Target, an iron-sulfur cluster assembly protein: MALSAVLRLGALCFSGAAAPSAARTLVAAGLQGQRRLYHEAVHDHFNNPRNVGMLDKNAAGVGTALVGKASCGDVIKLQVAVKDGIIQDAKFKTFGCGSAIASSSLATEMIIGQHVDEAFKITNKDISSHLKLPPVKIHCSVLAEEAIQAAIGDWRKKQEAVSASA

Starting minibinder: QILSLEELRKIFKERIKNIVEEYDDPEEAADELYELADFYDDIKKDIYGEPSEEYKEMLKFIDLILEKGNPKEIFKKYYGIQ

The two are predicted to dock like this:
Amino acid sequence: MALSAVLRLGALCFSGAAAPSAARTLVAAGLQGQRRLYHEAVHDHFNNPRNVGMLDKNAAGVGTALVGKASCGDVIKLQVAVKDGIIQDAKFKTFGCGSAIASSSLATEMIIGQHVDEAFKITNKDISSHLKLPPVKIHCSVLAEEAIQAAIGDWRKKQEAVSASA
Amino acid sequence: QILSLEELRKIFKERIKNIVEEYDDPEEAADELYELADFYDDIKKDIYGEPSEEYKEMLKFIDLILEKGNPKEIFKKYYGIQ
Repeated sequence: MALSAVLRLGALCFSGAAAPSAARTLVAAGLQGQRRLYHEAVHDHFNNPRNVGMLDKNAAGVGTALVGKASCGDVIKLQVAVKDGIIQDAKFKTFGCGSAIASSSLATEMIIGQHVDEAFKITNKDISSHLKLPPVKIHCSVLAEEAIQAAIGDWRKKQEAVSASA
Repeated sequence: QILSLEELRKIFKERIKNIVEEYDDPEEAADELYELADFYDDIKKDIYGEPSEEYKEMLKFIDLILEKGNPKEIFKKYYGIQ
């Protein structure tokens, strides 16, 4: 009956507005088996993810990416809202290991306020170094880099379409 | 870029497999599978504009896991053999 609501708060609803303490047992069960693997920054971003949510994919100025790897089962949805070439807002939804969620969360923080050209240059090394990802988890930061580039790429294509029809 | 629906389904199935292999405890497996089902349903509706028939199938799968307590065998019947 209500078991699903608790799980949803624990994994998907760690936006900082949800009650992290209410969901920490379920999140801890998933992340506790990997606690010795992860640096404190990963735990922070997993337990207090920044910018979880969605933007209207059809709105002008919004770029949307959905990237993933079948080999690891990670999926990142990343959206950026751009005005005058500056990323005004970024939102993500991710399913995957703790490092995939943390990489997505950090990526949104790194790109908000940046010009799209500068955000496009953010690398997996920038992300993995900040989170101090272990070598076996570097692919999560690569996927986050791909998400950034794909979201900006989607926005650029929409901008070309608007210019062509004007 | 947007994953194709075929690619997304492959990722979804692989993740289900990994969850049932990782969690021997049916309740732990069910907890993670509920999160996956909700995520998949949200993505299907948001990106592809389609209701998720897989969501309903996943809920039935989870119910069987909690009832029978044998996630790996139920996975083979629901996803691996078909």

The site centered on target strands bearing Leu66, Val75, Lys77, Lys93 and Phe95, beside a helical stretch from Ala70 to Cys72. The binder met it with its N-terminal loop and first two helices. All structures and binding outcomes here were computed, not measured. Each mutant was made from, and compared with, the best design so far, called the reference.

## Mutant 1

Versus the starting design, Arg15Leu+Tyr34Gln was predicted to bind about equally well. In helix 1, leucine kept the arginine's packing on target Gly73 and Phe95 but lost Gly96, and the pose shifted. Position 34, in helix 2, made no steady contact either way. Neither mutation was kept.

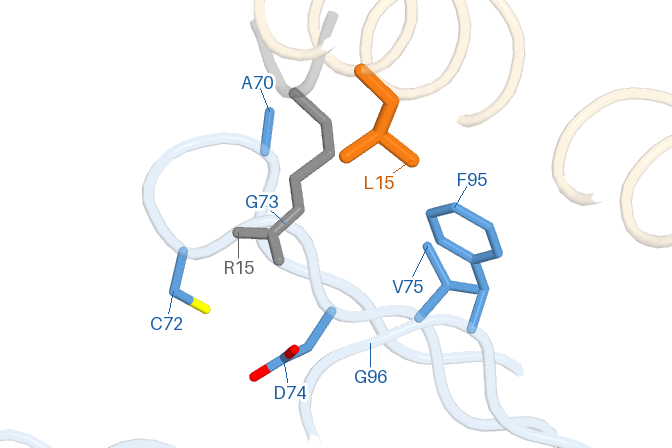
Arg15Leu near target Gly73, Phe95 and Gly96, with the old side chain gray, the new one orange and target residues blue. Only one of the repeated predictions is pictured each time, with dashes for its possible hydrogen bonds; only those that persist from model to model count as bonds in the text.

## Mutant 2

The models suggested that Leu8Phe+Glu14Gln bound more tightly than the reference. In helix 1, Phe8 packed on target Val75 as leucine had, while neutral Gln14 added Gly73 to the existing Ala70 contact. Binder Arg15 gained a salt bridge to target Asp74, and binder Asn18 a hydrogen bond to the Cys72 backbone. Both mutations were kept, their contributions unresolved.

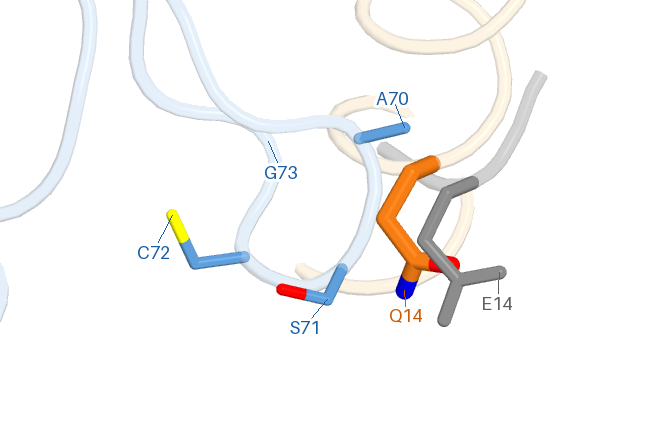
Glu14Gln beside target Ala70, Ser71, Cys72 and Gly73.

## Mutant 3

Against the target, Phe39Glu was predicted to outperform the reference, and it was kept. This helix 2 phenylalanine had packed on target Val75, Lys93, Thr94 and Phe95. Glutamate retained Phe95 and formed a salt bridge with Lys93. The pose shifted, breaking the Asp74 salt bridge but bringing binder Phe8 onto target Phe95, perhaps because removing one ring made room for another.

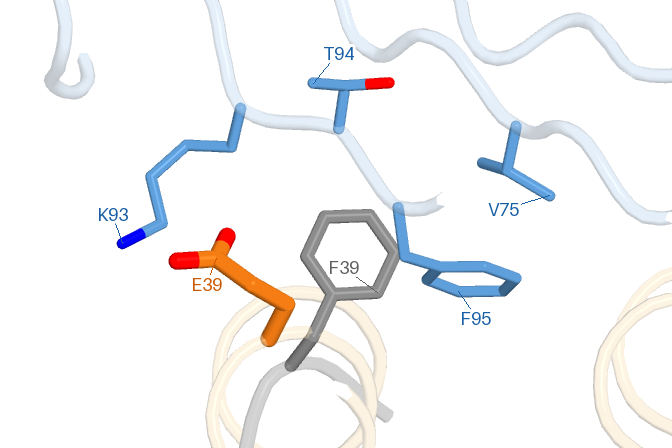
Phe39Glu among target Val75, Lys93, Thr94 and Phe95.

## Mutant 4

Ile11Ala+Phe12Leu looked like an upgrade in the computed comparison, and both helix 1 mutations were carried forward. Ile11 had lain against target Gly68 to Ala70 and Gly73 to Val75; alanine touched only Ala70 and Phe95. Position 12 merely grazed Phe95 throughout. Binder Gln14 gained target Ser71 and Cys72, suggesting that reduced bulk let the helix settle closer.

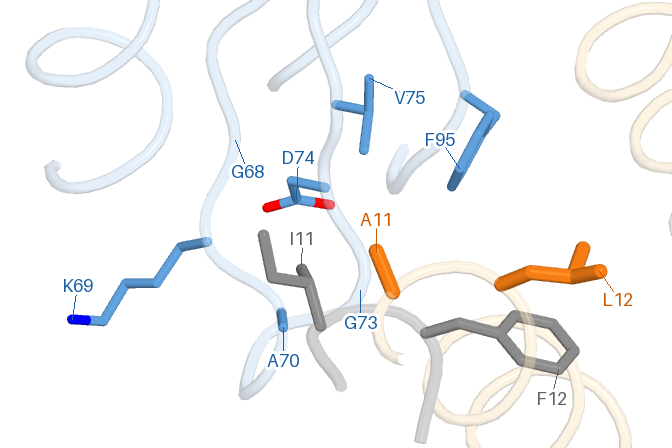
Ile11Ala+Phe12Leu near target Ala70, Gly73, Val75 and Phe95.

## Mutant 5

Introducing Gln1Pro+Ala11Lys was predicted to weaken binding greatly, so the reference stood. Pro1 preserved the backbone hydrogen bond to target Leu66. Lys11 traded Ala70 and Phe95 for other packing and hydrogen bonds to the target Lys69 and Cys72 backbones. However, binder Asn18 lost its hydrogen bond and Glu39 its salt bridge, possibly because the long lysine displaced the helices.

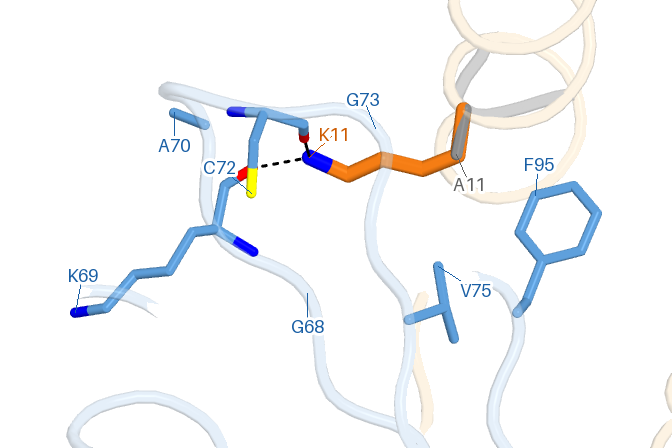
Ala11Lys near target Lys69, Ala70 and Cys72, with the old binder laid onto the new pose.

## Mutant 6

Versus the reference, Leu3Val had far worse predicted binding and was discarded. In the N-terminal loop, Leu3 had packed on target Leu66 and Gly68 and shared a backbone hydrogen bond with Leu66. The mutant could not be placed reliably. Shorter, beta-branched valine may have lacked the reach to support this pairing.

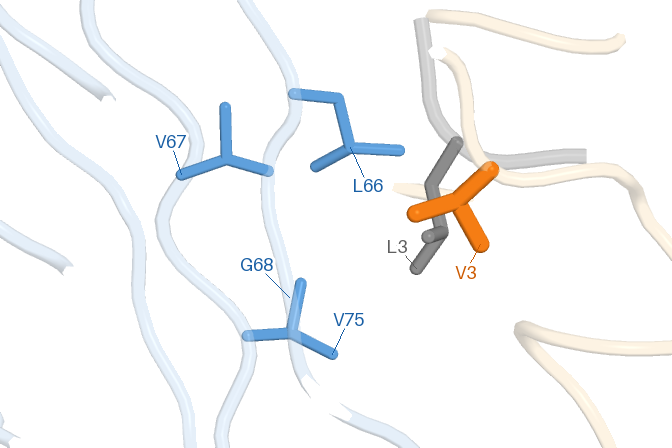
Leu3Val, laid onto the earlier pose, near target Leu66, Val67 and Gly68.

## Mutant 7

Gln14Ile+Asp46Met was expected to bind far less tightly, gave no trustworthy pose and was dropped. Gln14 had packed on target Ser71 to Gly73. Asp46, in helix 2, had touched target Met54, made a backbone hydrogen bond to Lys57 and paired with Lys77. Methionine could not supply that charge, though either mutation may have been responsible.

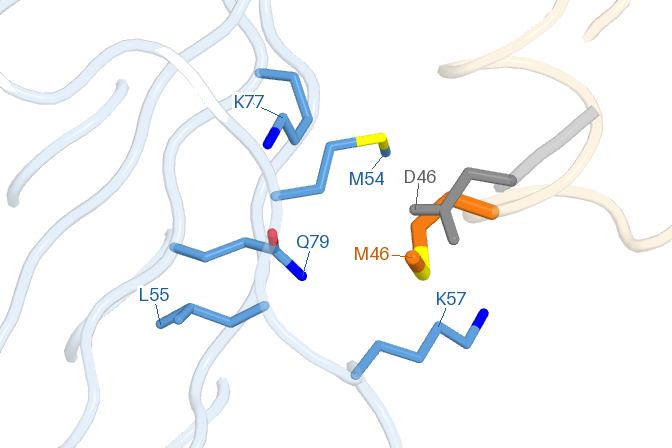
Asp46Met near target Met54, Lys57 and Lys77.

## Mutant 8

Leu3Phe+Asp31Gln performed worse than the reference in the predictions and was not kept. Phe3 retained the leucine's contacts and added target Lys69, Ala70 and Val75, while binder Ile2 lost target Ala65. Position 31, in helix 2, had no steady partner before or after. The broader packing left the decline unexplained.

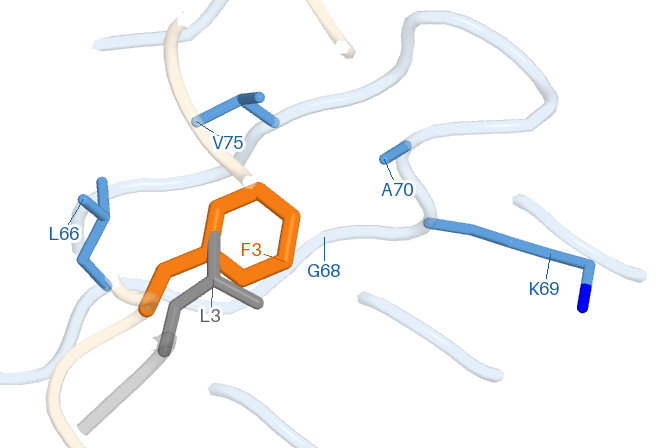
Leu3Phe among target Leu66, Gly68, Ala70 and Val75.

## Mutant 9

Ile2His+Leu3Gln looked like a severe downgrade when modelled, with no dependable pose, and was rejected. Ile2 had packed on target Ala65, and Leu3 on Leu66 and Gly68. Polar replacements probably suited this nonpolar strand surface poorly.

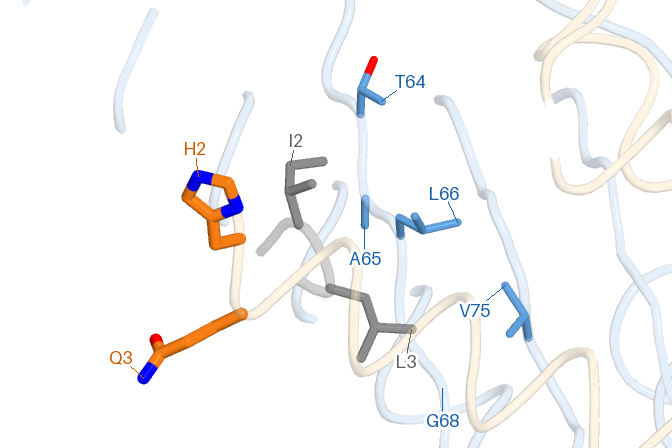
Ile2His+Leu3Gln, laid onto the earlier pose, near target Ala65, Leu66 and Gly68.

## Mutant 10

With Phe8Ile+Asp25Ile, predicted binding weakened sharply and the pose became uncertain, so neither was retained. Phe8 had spanned target Leu66, Val75 and Phe95, a patch that isoleucine may have covered poorly. Binder Asp25, in a loop, had no steady target contact, but an effect on folding remained possible.

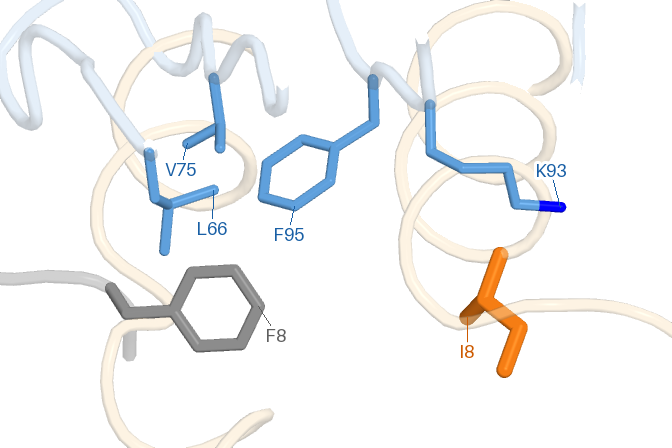
Phe8Ile, laid onto the earlier pose, near target Leu66, Val75 and Phe95.

## Mutant 11

Versus the reference, Phe8Leu+Ala11Leu was predicted to bind far worse and was set aside. Leu8 kept target Val75 and Phe95 but lost Leu66. Leu11 left Phe95 for Gly68, Gly73 and Val75, and binder Gln14 lost target Ser71 and Cys72. This reversed the gain seen in mutant 4, consistent with crowding at position 11.

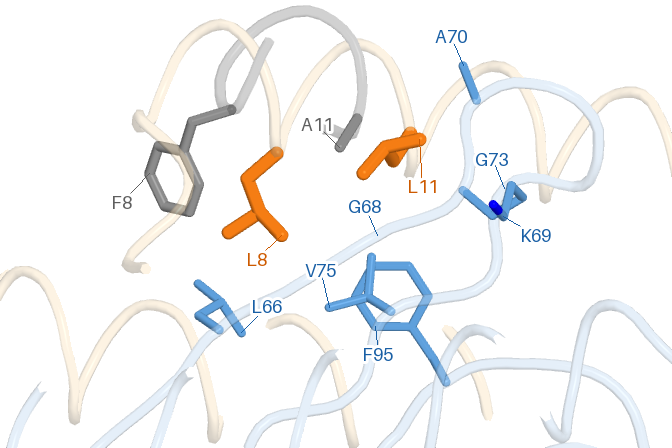
Phe8Leu+Ala11Leu near target Leu66, Gly73, Val75 and Phe95.

## Mutant 12

Phe8Tyr+Glu39Leu was expected to bind more tightly and became the reference. Tyr8 preserved the aromatic packing on target Leu66, Val75 and Phe95. Leu39 exchanged the Lys93 salt bridge for packing on Lys93 and Phe95, so a charge there was evidently dispensable, perhaps because binder Asp42 also paired with that lysine. Neither mutation could be credited separately.

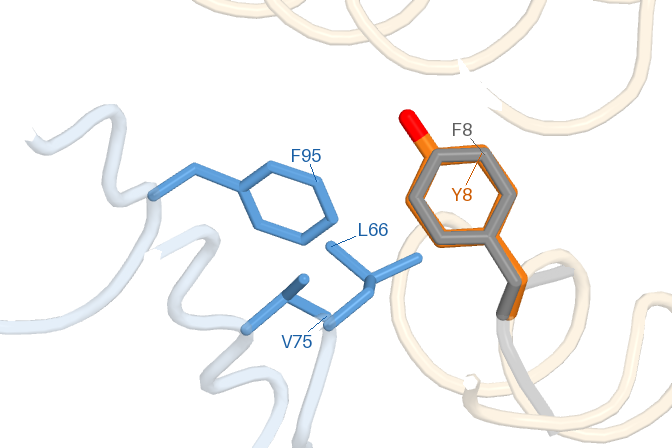
Phe8Tyr near target Leu66, Val75 and Phe95, with the old binder laid onto the new pose.

## Mutant 13

Against the target, Arg15Gln+Asp46Asn fared far worse in the models and was discarded. Gln15 kept the arginine's packing but lost its hydrogen bond to the target Gly96 backbone. Asn46 reduced the Lys77 salt bridge to a hydrogen bond and lost Lys57. The pose shifted, taking binder Ala11 off target Ala70 and Phe95. Either lost anchor could have contributed.

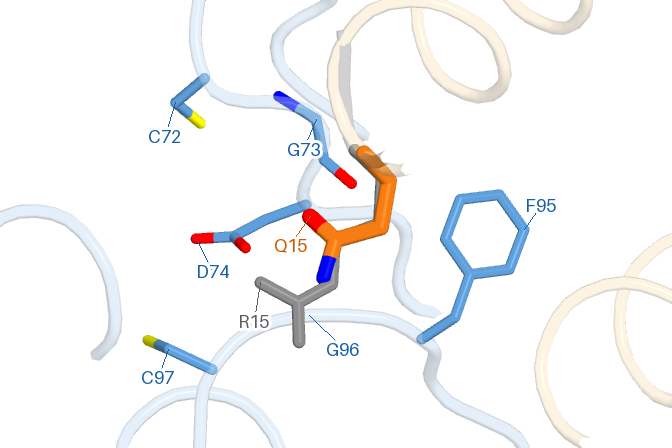
Arg15Gln near target Gly73, Phe95 and Gly96.

## Mutant 14

Tyr8Ser+Tyr48Thr looked like a large downgrade in predicted binding and was dropped. No credible pose emerged. Both Tyr8 and Tyr48, the latter in helix 2, had packed on target Leu66, and small polar side chains probably left that hydrophobic patch uncovered.

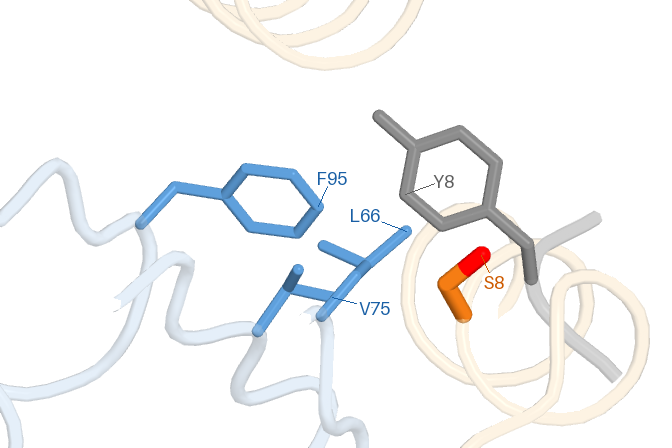
Tyr8Ser near target Leu66, Val75 and Phe95.

## Mutant 15

Introducing Ala11Thr+Asp31Glu was predicted to weaken binding greatly, and the reference stayed. The mutant could not be positioned with confidence. Ala11 had fitted against target Ala70 and Phe95, whereas Asp31 had only brushed Arg24, making threonine's added bulk the likelier cause.

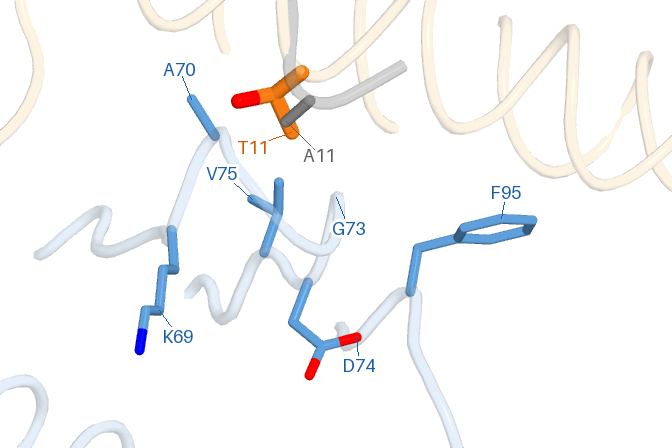
Ala11Thr near target Ala70, Gly73 and Phe95.

## Mutant 16

Versus the reference, Ala11Leu+Gln14Lys had worse predicted binding and was not adopted. Leu11 again left target Phe95 and spread over Gly68 to Ala70, Gly73 and Val75. Lys14 kept Cys72 and Gly73 but lost Ser71. The pose shifted, possibly to accommodate the leucine.

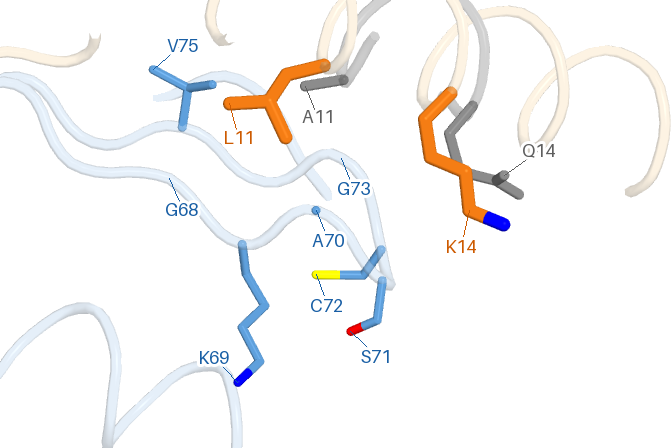
Ala11Leu+Gln14Lys near target Ala70, Ser71, Cys72 and Gly73.

## Mutant 17

Taken alone, Asp31Thr was expected to bind about as tightly as the reference and was not kept. The pose shifted and the faint contact with target Arg24 disappeared, suggesting that position 31 contributed little.

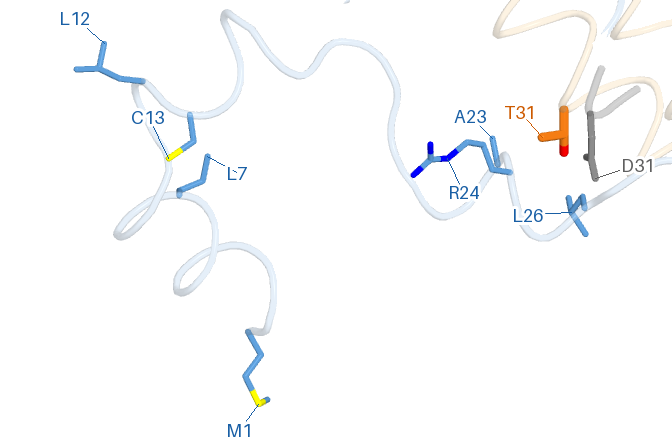
Asp31Thr with target Ala23, Arg24 and Leu26.

## Final design and target preferences

Mutant 12 was the best overall, with a confidently modelled interface and far better predicted binding than the start. Relative to the start, it carried Leu8Tyr+Ile11Ala+Phe12Leu+Glu14Gln+Phe39Leu.

Final sequence: QILSLEEYRKALKQRIKNIVEEYDDPEEAADELYELADLYDDIKKDIYGEPSEEYKEMLKFIDLILEKGNPKEIFKKYYGIQ

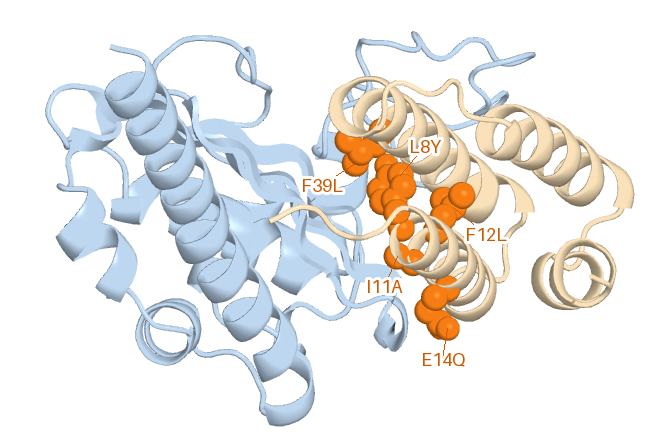
The final complex, with the target pale blue, the binder pale orange and side chains differing from the start as orange spheres.

The predictions favored hydrophobic cover for target Leu66, Val75 and Phe95: leucine at binder position 3, with backbone pairing to Leu66, and an aromatic ring at 8, supported by Leu36, Tyr40, Ile43, Ile47 and Tyr48. They favored alanine at 11, with binder Gln14 and Asn18 against the target turn around Cys72 and Arg15 reaching Gly96. At 39, glutamate and leucine both appeared in better designs than phenylalanine did. Binder Asp42 and Asp46 supplied negative charges for target Lys93 and Lys77.

The predictions disfavored replacing Leu3, removing the ring at 8, enlarging Ala11 and neutralizing Asp46, although only Leu3Val was tested in isolation. Additional contacts alone did not reliably improve predicted binding.